The target is a flavodoxin-like domain-containing protein from Alteromonadaceae, possibly a single domain of it. The binder is an antibody Fv.

Target sequence: MSKVGIFVGSVYGNAQHVAEQVQELLNGKQVVSEIYDDPSVDDFKRSDGYIFISSTTGQGDIPPNLEFFVSDLKDMFPLMDQKPFAVIGLGDSSYCDSYCGAGEQLHELLLELQGKPVADMLKIDACETLEPEKEALAYIEPIADEFA

Starting design: VH: EVKLHQSGAELVNPGASVKISCKAPGYKSAFIQIEWVKQRPGHGLEWIGEINPWLGKTNYNEKFKDKATFTADTSSNTAYMQLSSLTSDDSAVYYCAKEIFDYWGQGTTVTVSS VL: DIELTQSPSSMYASLGERVTITCKASQDIILYFNWFQQKPGKSPKTLIYHANKLFDGVPSRFSGSGSGQDYSLIISSLEFEDMGIYYCLQYYKGSSTFGGGTKLELK

Predicted structure:
Amino acid sequence: MSKVGIFVGSVYGNAQHVAEQVQELLNGKQVVSEIYDDPSVDDFKRSDGYIFISSTTGQGDIPPNLEFFVSDLKDMFPLMDQKPFAVIGLGDSSYCDSYCGAGEQLHELLLELQGKPVADMLKIDACETLEPEKEALAYIEPIADEFA
Amino acid sequence: EVKLHQSGAELVNPGASVKISCKAPGYKSAFIQIEWVKQRPGHGLEWIGEINPWLGKTNYNEKFKDKATFTADTSSNTAYMQLSSLTSDDSAVYYCAKEIFDYWGQGTTVTVSS
Amino acid sequence: DIELTQSPSSMYASLGERVTITCKASQDIILYFNWFQQKPGKSPKTLIYHANKLFDGVPSRFSGSGSGQDYSLIISSLEFEDMGIYYCLQYYKGSSTFGGGTKLELK
């Protein structure tokens, strides 16, 4: 049974909310998914497709809930075998020009793990919208079949 | 560099209300999560609560739930904290800080006259 | 509510001395933890975020360590400009708590 892992990096719940809306969209398309807000490497290895949704915190950093998980991925280096992935970065351009640093790091890691990006990384800027879920759904809808 | 600009010092009567503003530069439609903090003279820092305009959520420290009210105006990129029913215990410096408390406003001194 | 117990409440130290300030949480807070310095009449200044990451512009003599419930701020070699009050903060799961503060004074 094919299953998409939705991996969430979030401090204040913004990325988690987006993930819940994405999962609802996928359910409507009968794409099975599970949201991971405290993932393990085993959760990663059991997934057949990957959607990473992460805010950026600190000075371009991955949120703390993903820090050990990302470290474990770098150490164990579980290859994805061209499994499909997409990354949605949430950021705030008032910090600096490179406002989706967490999403960029995650995207680069998945490429190093030999994943197949099914679209360019989406960057959502908190300074430009109050409805990040709307942008995320418009991004996921045309590529949802890549995860089926 | 992120800078938070707070409204100026307030001298107010007991029983009155005051509204403190905190403006984040450069925002068009979204305001980032803002934290509110109290510091009485000679005392430590106390978390009052927070507002997340993206989710429409507020969280208050129970100690302050009947004292403080948070709002935000996305058209002006400004967060507000209203303090009600002021007493001398409310005389303090009030700070806003951006999410994870990495950047702080300059503080707003509220003095409740005796 | 998550309690933070910061120790000591005050201390004296000599220039060049290694200084350690500790903060204990009442439950696991998984690196949702910051350290701040405050000078008289000034806003708090961030020193350490995510428990162990040095904030931009902070001297390398400052470091943070710990995880779970136990966290420490370390000044490897005290300088005159390091006098002030230090606070820890947890911000786990939509609730924040400051430690009681540590006043650091020159011996």

Binder residues carry the prefix H: for the heavy chain or L: for the light chain, and are numbered sequentially along each. Unprefixed residues belong to the target.

The site is mostly loops, with adjoining helices. The heavy chain covers Y12 to H17, the loop bearing D92 and Y95, and the stretch from C127 to P132. The light chain covers V11 and the region from G58 to F68. All structures and binding effects here are computed, not measured. Each variant is compared with the template, the best design so far.

H:W54D puts an aspartate in CDR-H2, replacing a tryptophan that rests against N14 and P132. Against the template, it likely loses on binding, by a large predicted margin. The variant cannot be placed reliably on the target, so its contacts are unknown. A small, charged side chain is probably a poor substitute for the broad packing face of an indole.

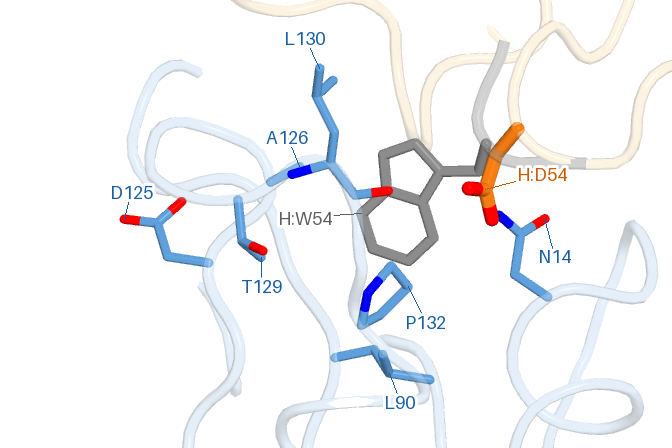
H:W54D, with the old side chain gray, the new one orange and target residues, including N14, L130 and P132, blue. The close-ups each come from a single predicted structure, whose polar contacts are dashed; the text follows the consensus of the predictions, so the two can differ.

L:I30F enlarges a CDR-L1 isoleucine that only grazes P64. Binding-wise, the variant is predicted to be severely impaired. The phenylalanine finds no lasting partner, and although the heavy chain picks up some contacts, L:F55 and L:D56 both let go of Q59. The bulky ring may shift how the light chain sits.

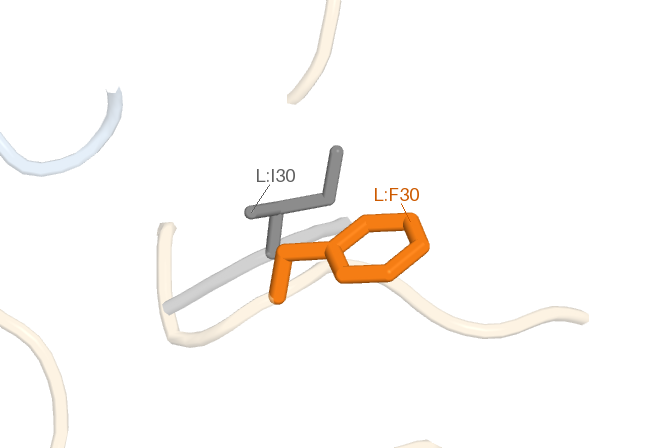
L:I30F, with no target residue near enough to draw.

H:G56R places an arginine at a CDR-H2 glycine that has no stable contact with the target. Carrying it, the binder is improved in modelled binding, and this variant becomes the template. The arginine does not engage the target either, but H:A30 gains a backbone-to-backbone hydrogen bond with A126, and H:P25 meets S94. Any benefit seems indirect, and the contacts do not show how it arises.

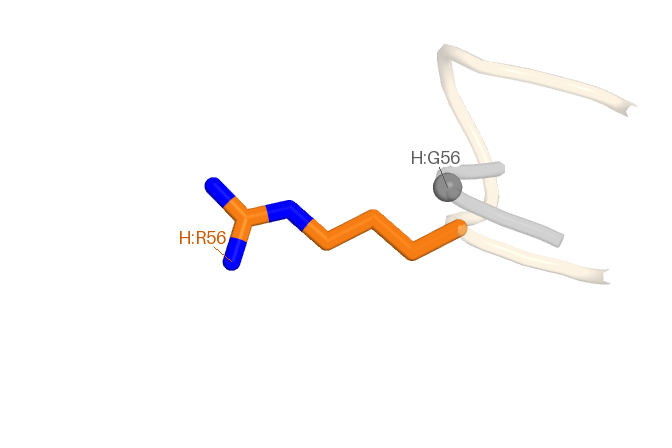
H:G56R, with no target residue in drawing range.

H:G26F adds a ring to a CDR-H1 glycine that brushes S94. Think of it as a predicted downgrade to binding. The phenylalanine does pack against S94, but H:P25 loses S94 and Y95, and H:A30 loses P132. The new contact appears to come at its neighbours' expense, perhaps because the loop relies on glycine's backbone freedom.

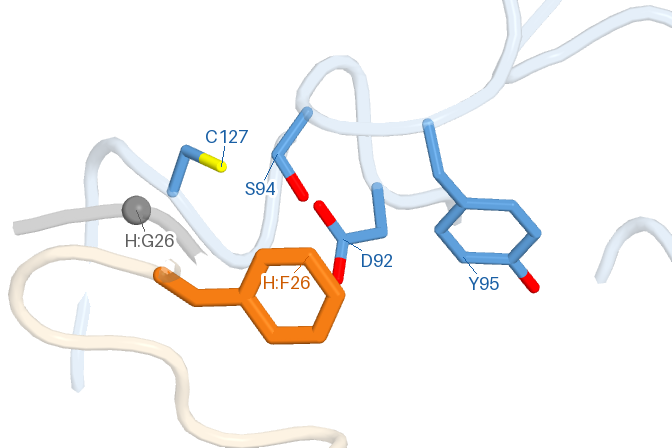
H:G26F beside target residues D92, S94, Y95 and C127.

L:L31I swaps a CDR-L1 leucine, lying against E67 and F68, for its isomer. The binder bearing it is expected to engage the target more tightly than the template does, so the mutation is carried forward with H:G56R. Isoleucine keeps both contacts and adds P64, though CDR-H3 gives up a contact with T57 and a hydrogen bond to Y95. Branching closer to the backbone plausibly fits this helical patch better.

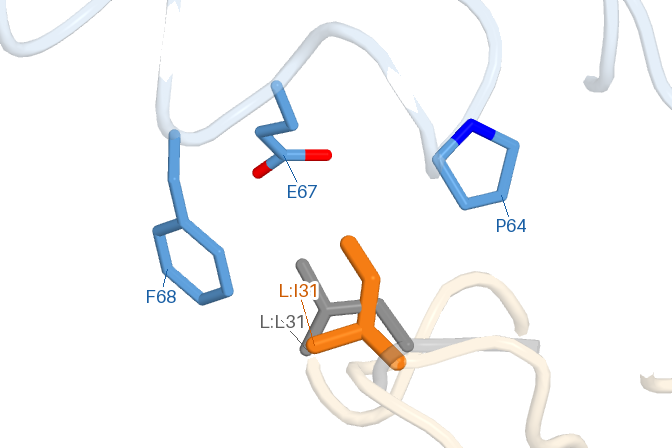
L:L31I beside target residues P64, E67 and F68.

H:W54L changes the CDR-H2 tryptophan, which in this template touches N14, H17, P132 and E133 and hydrogen-bonds to E133. The variant loses predicted affinity. Leucine holds N14 and P132 but reaches neither H17 nor E133, and the bond between H:A30 and A126 disappears. Hydrophobic character alone seems insufficient without the span of the indole.

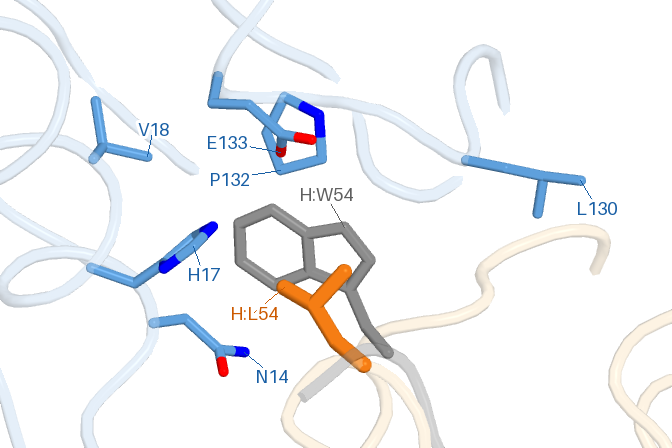
H:W54L among target residues including N14, H17, P132 and E133.

H:Q33L makes a CDR-H1 glutamine nonpolar where it leans on Y12. Against the template, it is predicted to lose on binding. Leucine still meets Y12, but nearby H:A30 loses its bond to A126 and its packing with L130. A branched, nonpolar side chain here may unsettle the rest of the loop.

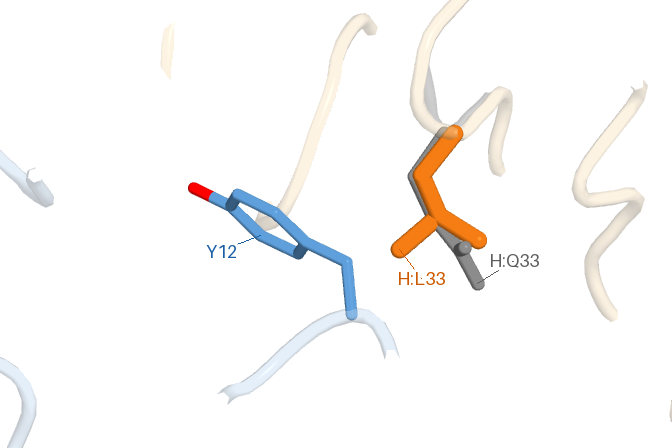
H:Q33L beside target residue Y12.

H:D102E lengthens a CDR-H3 aspartate that just reaches G58. Binding-wise, the variant is computed to be essentially unchanged, and the template stays. Glutamate packs against G58 and hydrogen-bonds to its backbone, while the hydrogen bonding at Y12 switches from H:E99 to H:E35. The cost of ordering and desolvating a longer acid may cancel the new bond.

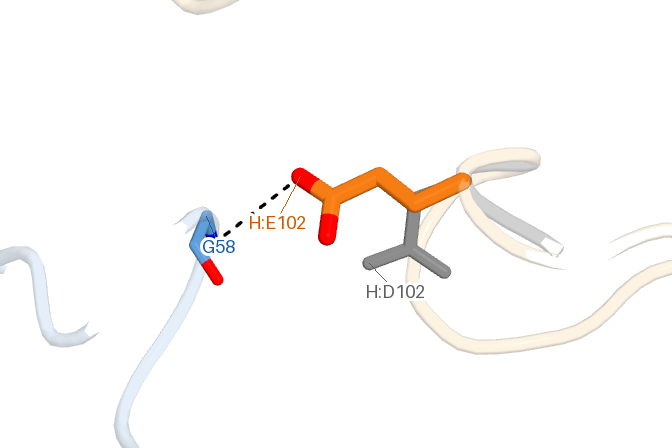
H:D102E beside target residue G58.

H:P53A removes a CDR-H2 proline that makes no persistent target contact. Carrying it, the binder is improved in predicted binding, and the mutation joins H:G56R+L:L31I in the template. Alanine also stays off the target. Elsewhere H:K28 reaches E128, H:A30 packs against A126, and H:E35 bonds to Y12 in place of H:E99. Releasing the proline's constraint between H:N52 and H:W54 may let the heavy-chain loops settle better.

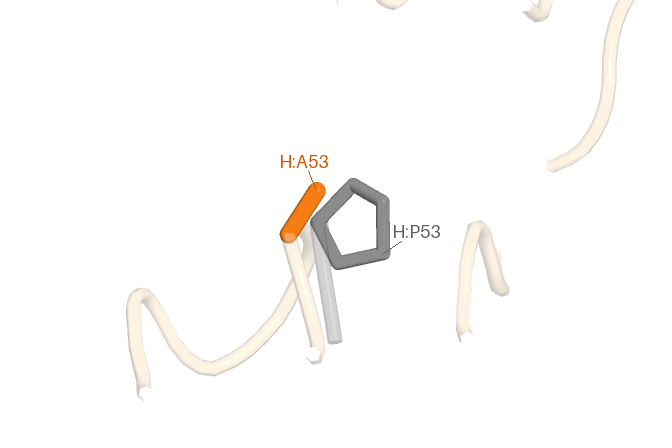
H:P53A, with no target residue close enough to show.

H:W54S puts a small hydroxyl side chain in place of the indole spanning N14, H17, P132 and E133. Think of it as a large downgrade to modelled binding. Serine manages only a glancing touch on N14. With aspartate similarly costly and leucine less so, the position appears to reward a large packing surface.

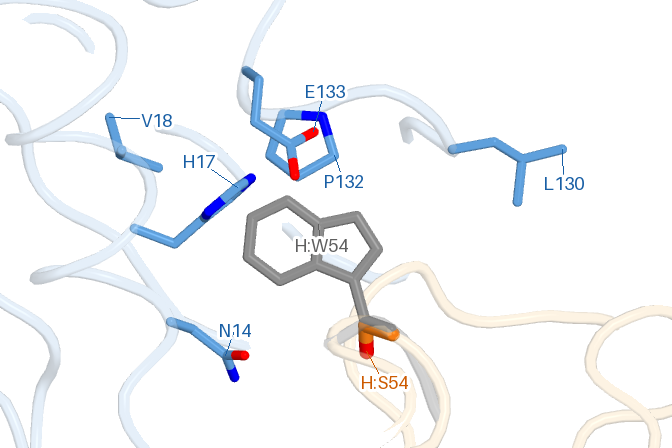
H:W54S among target residues including N14, H17, P132 and E133.

L:H50T replaces a CDR-L2 histidine that hydrogen-bonds to T57 and E67 and lies against P63 and P64. The binder bearing it is predicted to engage the target about as tightly as the template, which is retained. Threonine keeps only the P64 contact. The histidine's hydrogen bonds may be worth little more than the bonds to water they replace.

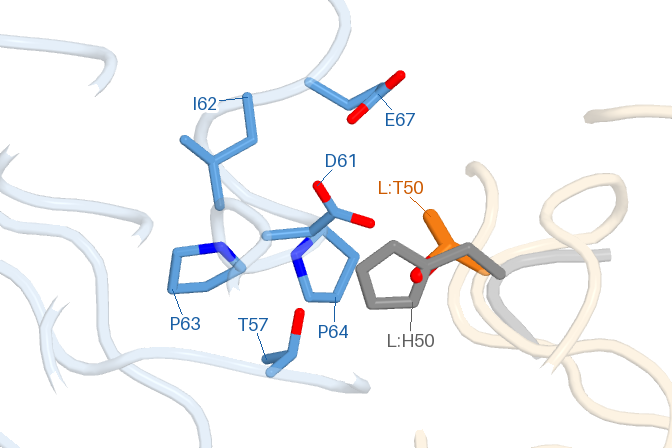
L:H50T among target residues including T57, P63, P64 and E67.

L:F55Y adds a hydroxyl to a CDR-L2 ring resting on Q59. The variant roughly keeps its predicted affinity and is not adopted. Tyrosine preserves the packing and adds a hydrogen bond to Q59, with no changes elsewhere. A bond to a flexible glutamine probably brings little net gain.

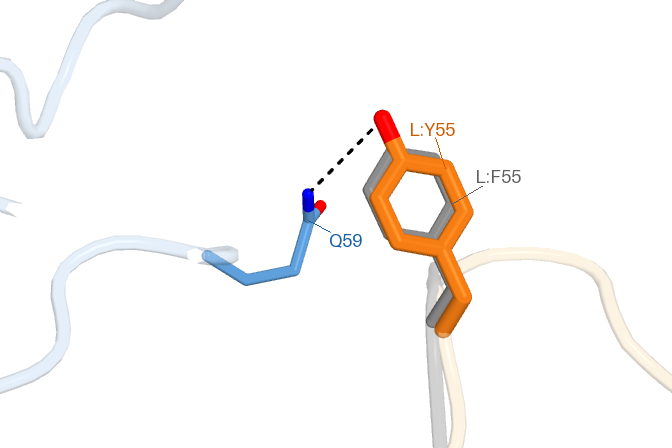
L:F55Y beside target residue Q59.

H:N52A trims a CDR-H2 asparagine that hydrogen-bonds to N14 and the backbone of Y12. Against the template, it loses on computed binding. Alanine makes no lasting contact, and a new bond from H:Q33 to N14 does not make up the difference. The short amide seems well placed to bridge these two target residues.

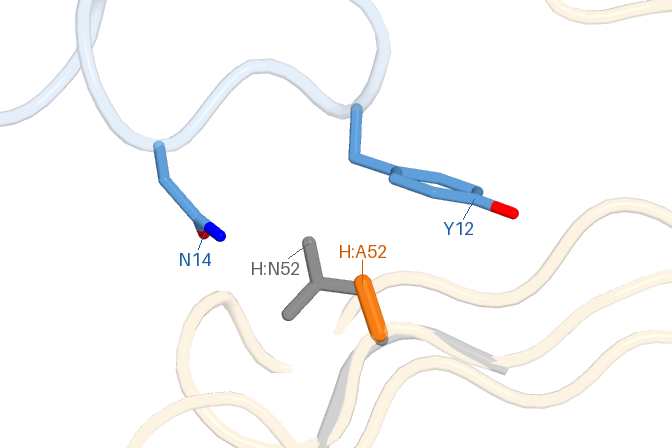
H:N52A beside target residues Y12 and N14.

H:N52Y exchanges the same asparagine, with its bonds to Y12 and N14, for a large aromatic residue. Binding-wise, the variant is predicted to be greatly impaired. Tyrosine packs against Y12 but forms neither hydrogen bond. Since the penalty exceeds alanine's, poorly accommodated bulk probably compounds the loss of the polar bridge.

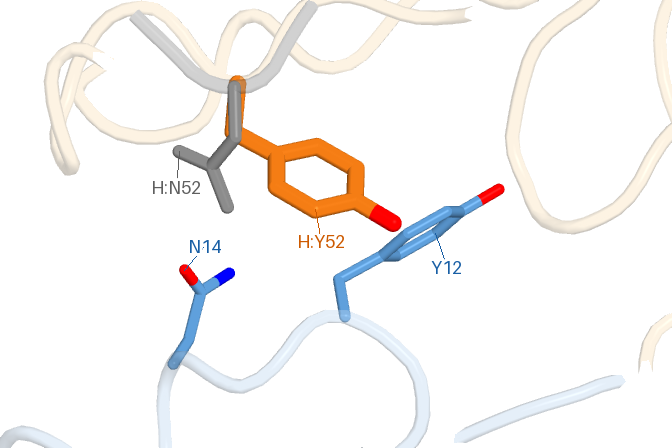
H:N52Y beside target residues Y12 and N14.

H:S29L replaces a CDR-H1 serine that hydrogen-bonds to D92. Carrying it, the binder is sharply impaired in modelled binding. Leucine has no stable target partner, H:A30 loses both its bond and its packing with A126, and H:P25 leaves Y95. New contacts, including a salt bridge from H:K98 to D92, do not compensate. The small hydroxyl likely both suits the carboxylate and leaves the loop room to lie against A126.

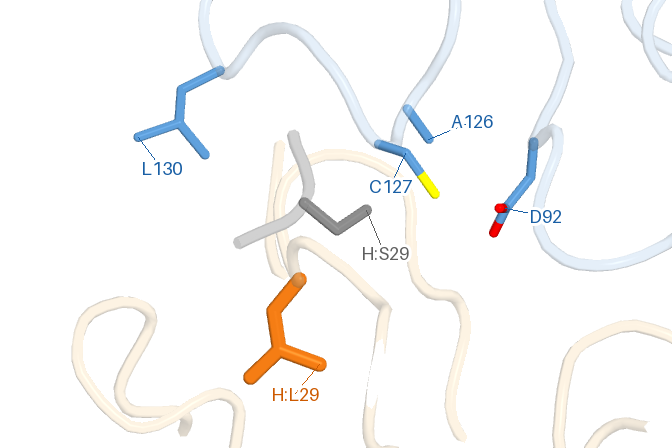
H:S29L beside target residues D92, A126, C127 and L130.

H:Q33E turns the glutamine against Y12 into an acid of nearly the same shape. Think of it as neutral for predicted binding, so the template keeps glutamine. Glutamate retains the Y12 packing and adds a hydrogen bond to N14, while H:K28 loses E128. Taken with the leucine variant, this suggests that shape and polarity matter more here than charge.

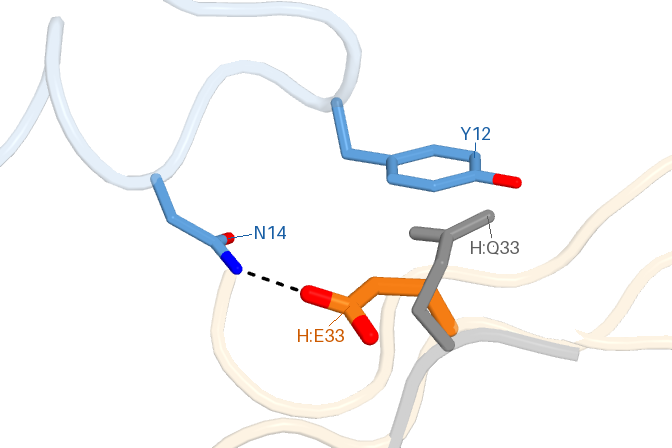
H:Q33E beside target residues Y12 and N14.

The best design overall is H:P53A+H:G56R+L:L31I. It is predicted to bind far better than the starting design, and its interface is modelled with confidence.

Final design: VH: EVKLHQSGAELVNPGASVKISCKAPGYKSAFIQIEWVKQRPGHGLEWIGEINAWLRKTNYNEKFKDKATFTADTSSNTAYMQLSSLTSDDSAVYYCAKEIFDYWGQGTTVTVSS VL: DIELTQSPSSMYASLGERVTITCKASQDIIIYFNWFQQKPGKSPKTLIYHANKLFDGVPSRFSGSGSGQDYSLIISSLEFEDMGIYYCLQYYKGSSTFGGGTKLELK

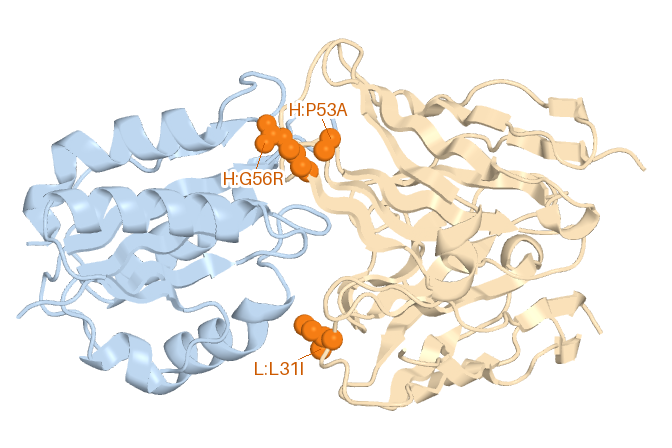
The final complex, with the target pale blue, the binder pale orange and the side chains of H:A53, H:R56 and L:I31 as orange spheres.

For this target, the predictions favor a broad aromatic side chain at H:W54, covering N14, H17, P132 and E133, and a compact amide at H:N52, bridging Y12 and N14. In CDR-H1 they favor a small hydrogen-bond donor at H:S29 facing D92, glycine at H:G26, and glutamine or glutamate at H:Q33. The backbone bond from H:A30 to A126 looks worth protecting, as several variants with weaker predicted binding lose it. H:F31, H:I100 and H:Y103 also supply modelled packing, near A126, Y12 and Y95 respectively, though no variant tests them.

On the light chain, the predictions favor isoleucine at both L:I30 and L:I31, beside the helix bearing F68. L:Y49 bonds to D61 and L:K53 pairs with D61 and E67, both untested. Away from direct contact, H:A53 and H:R56 are preferred, apparently for indirect reasons.

The predictions argue against shrinking H:W54, removing the amide of H:N52, or putting large hydrophobic side chains at H:G26, H:S29 and H:Q33 or an aromatic ring at L:I30. Extra hydrogen bonds to G58, Q59 or N14 bring no clear computed gain.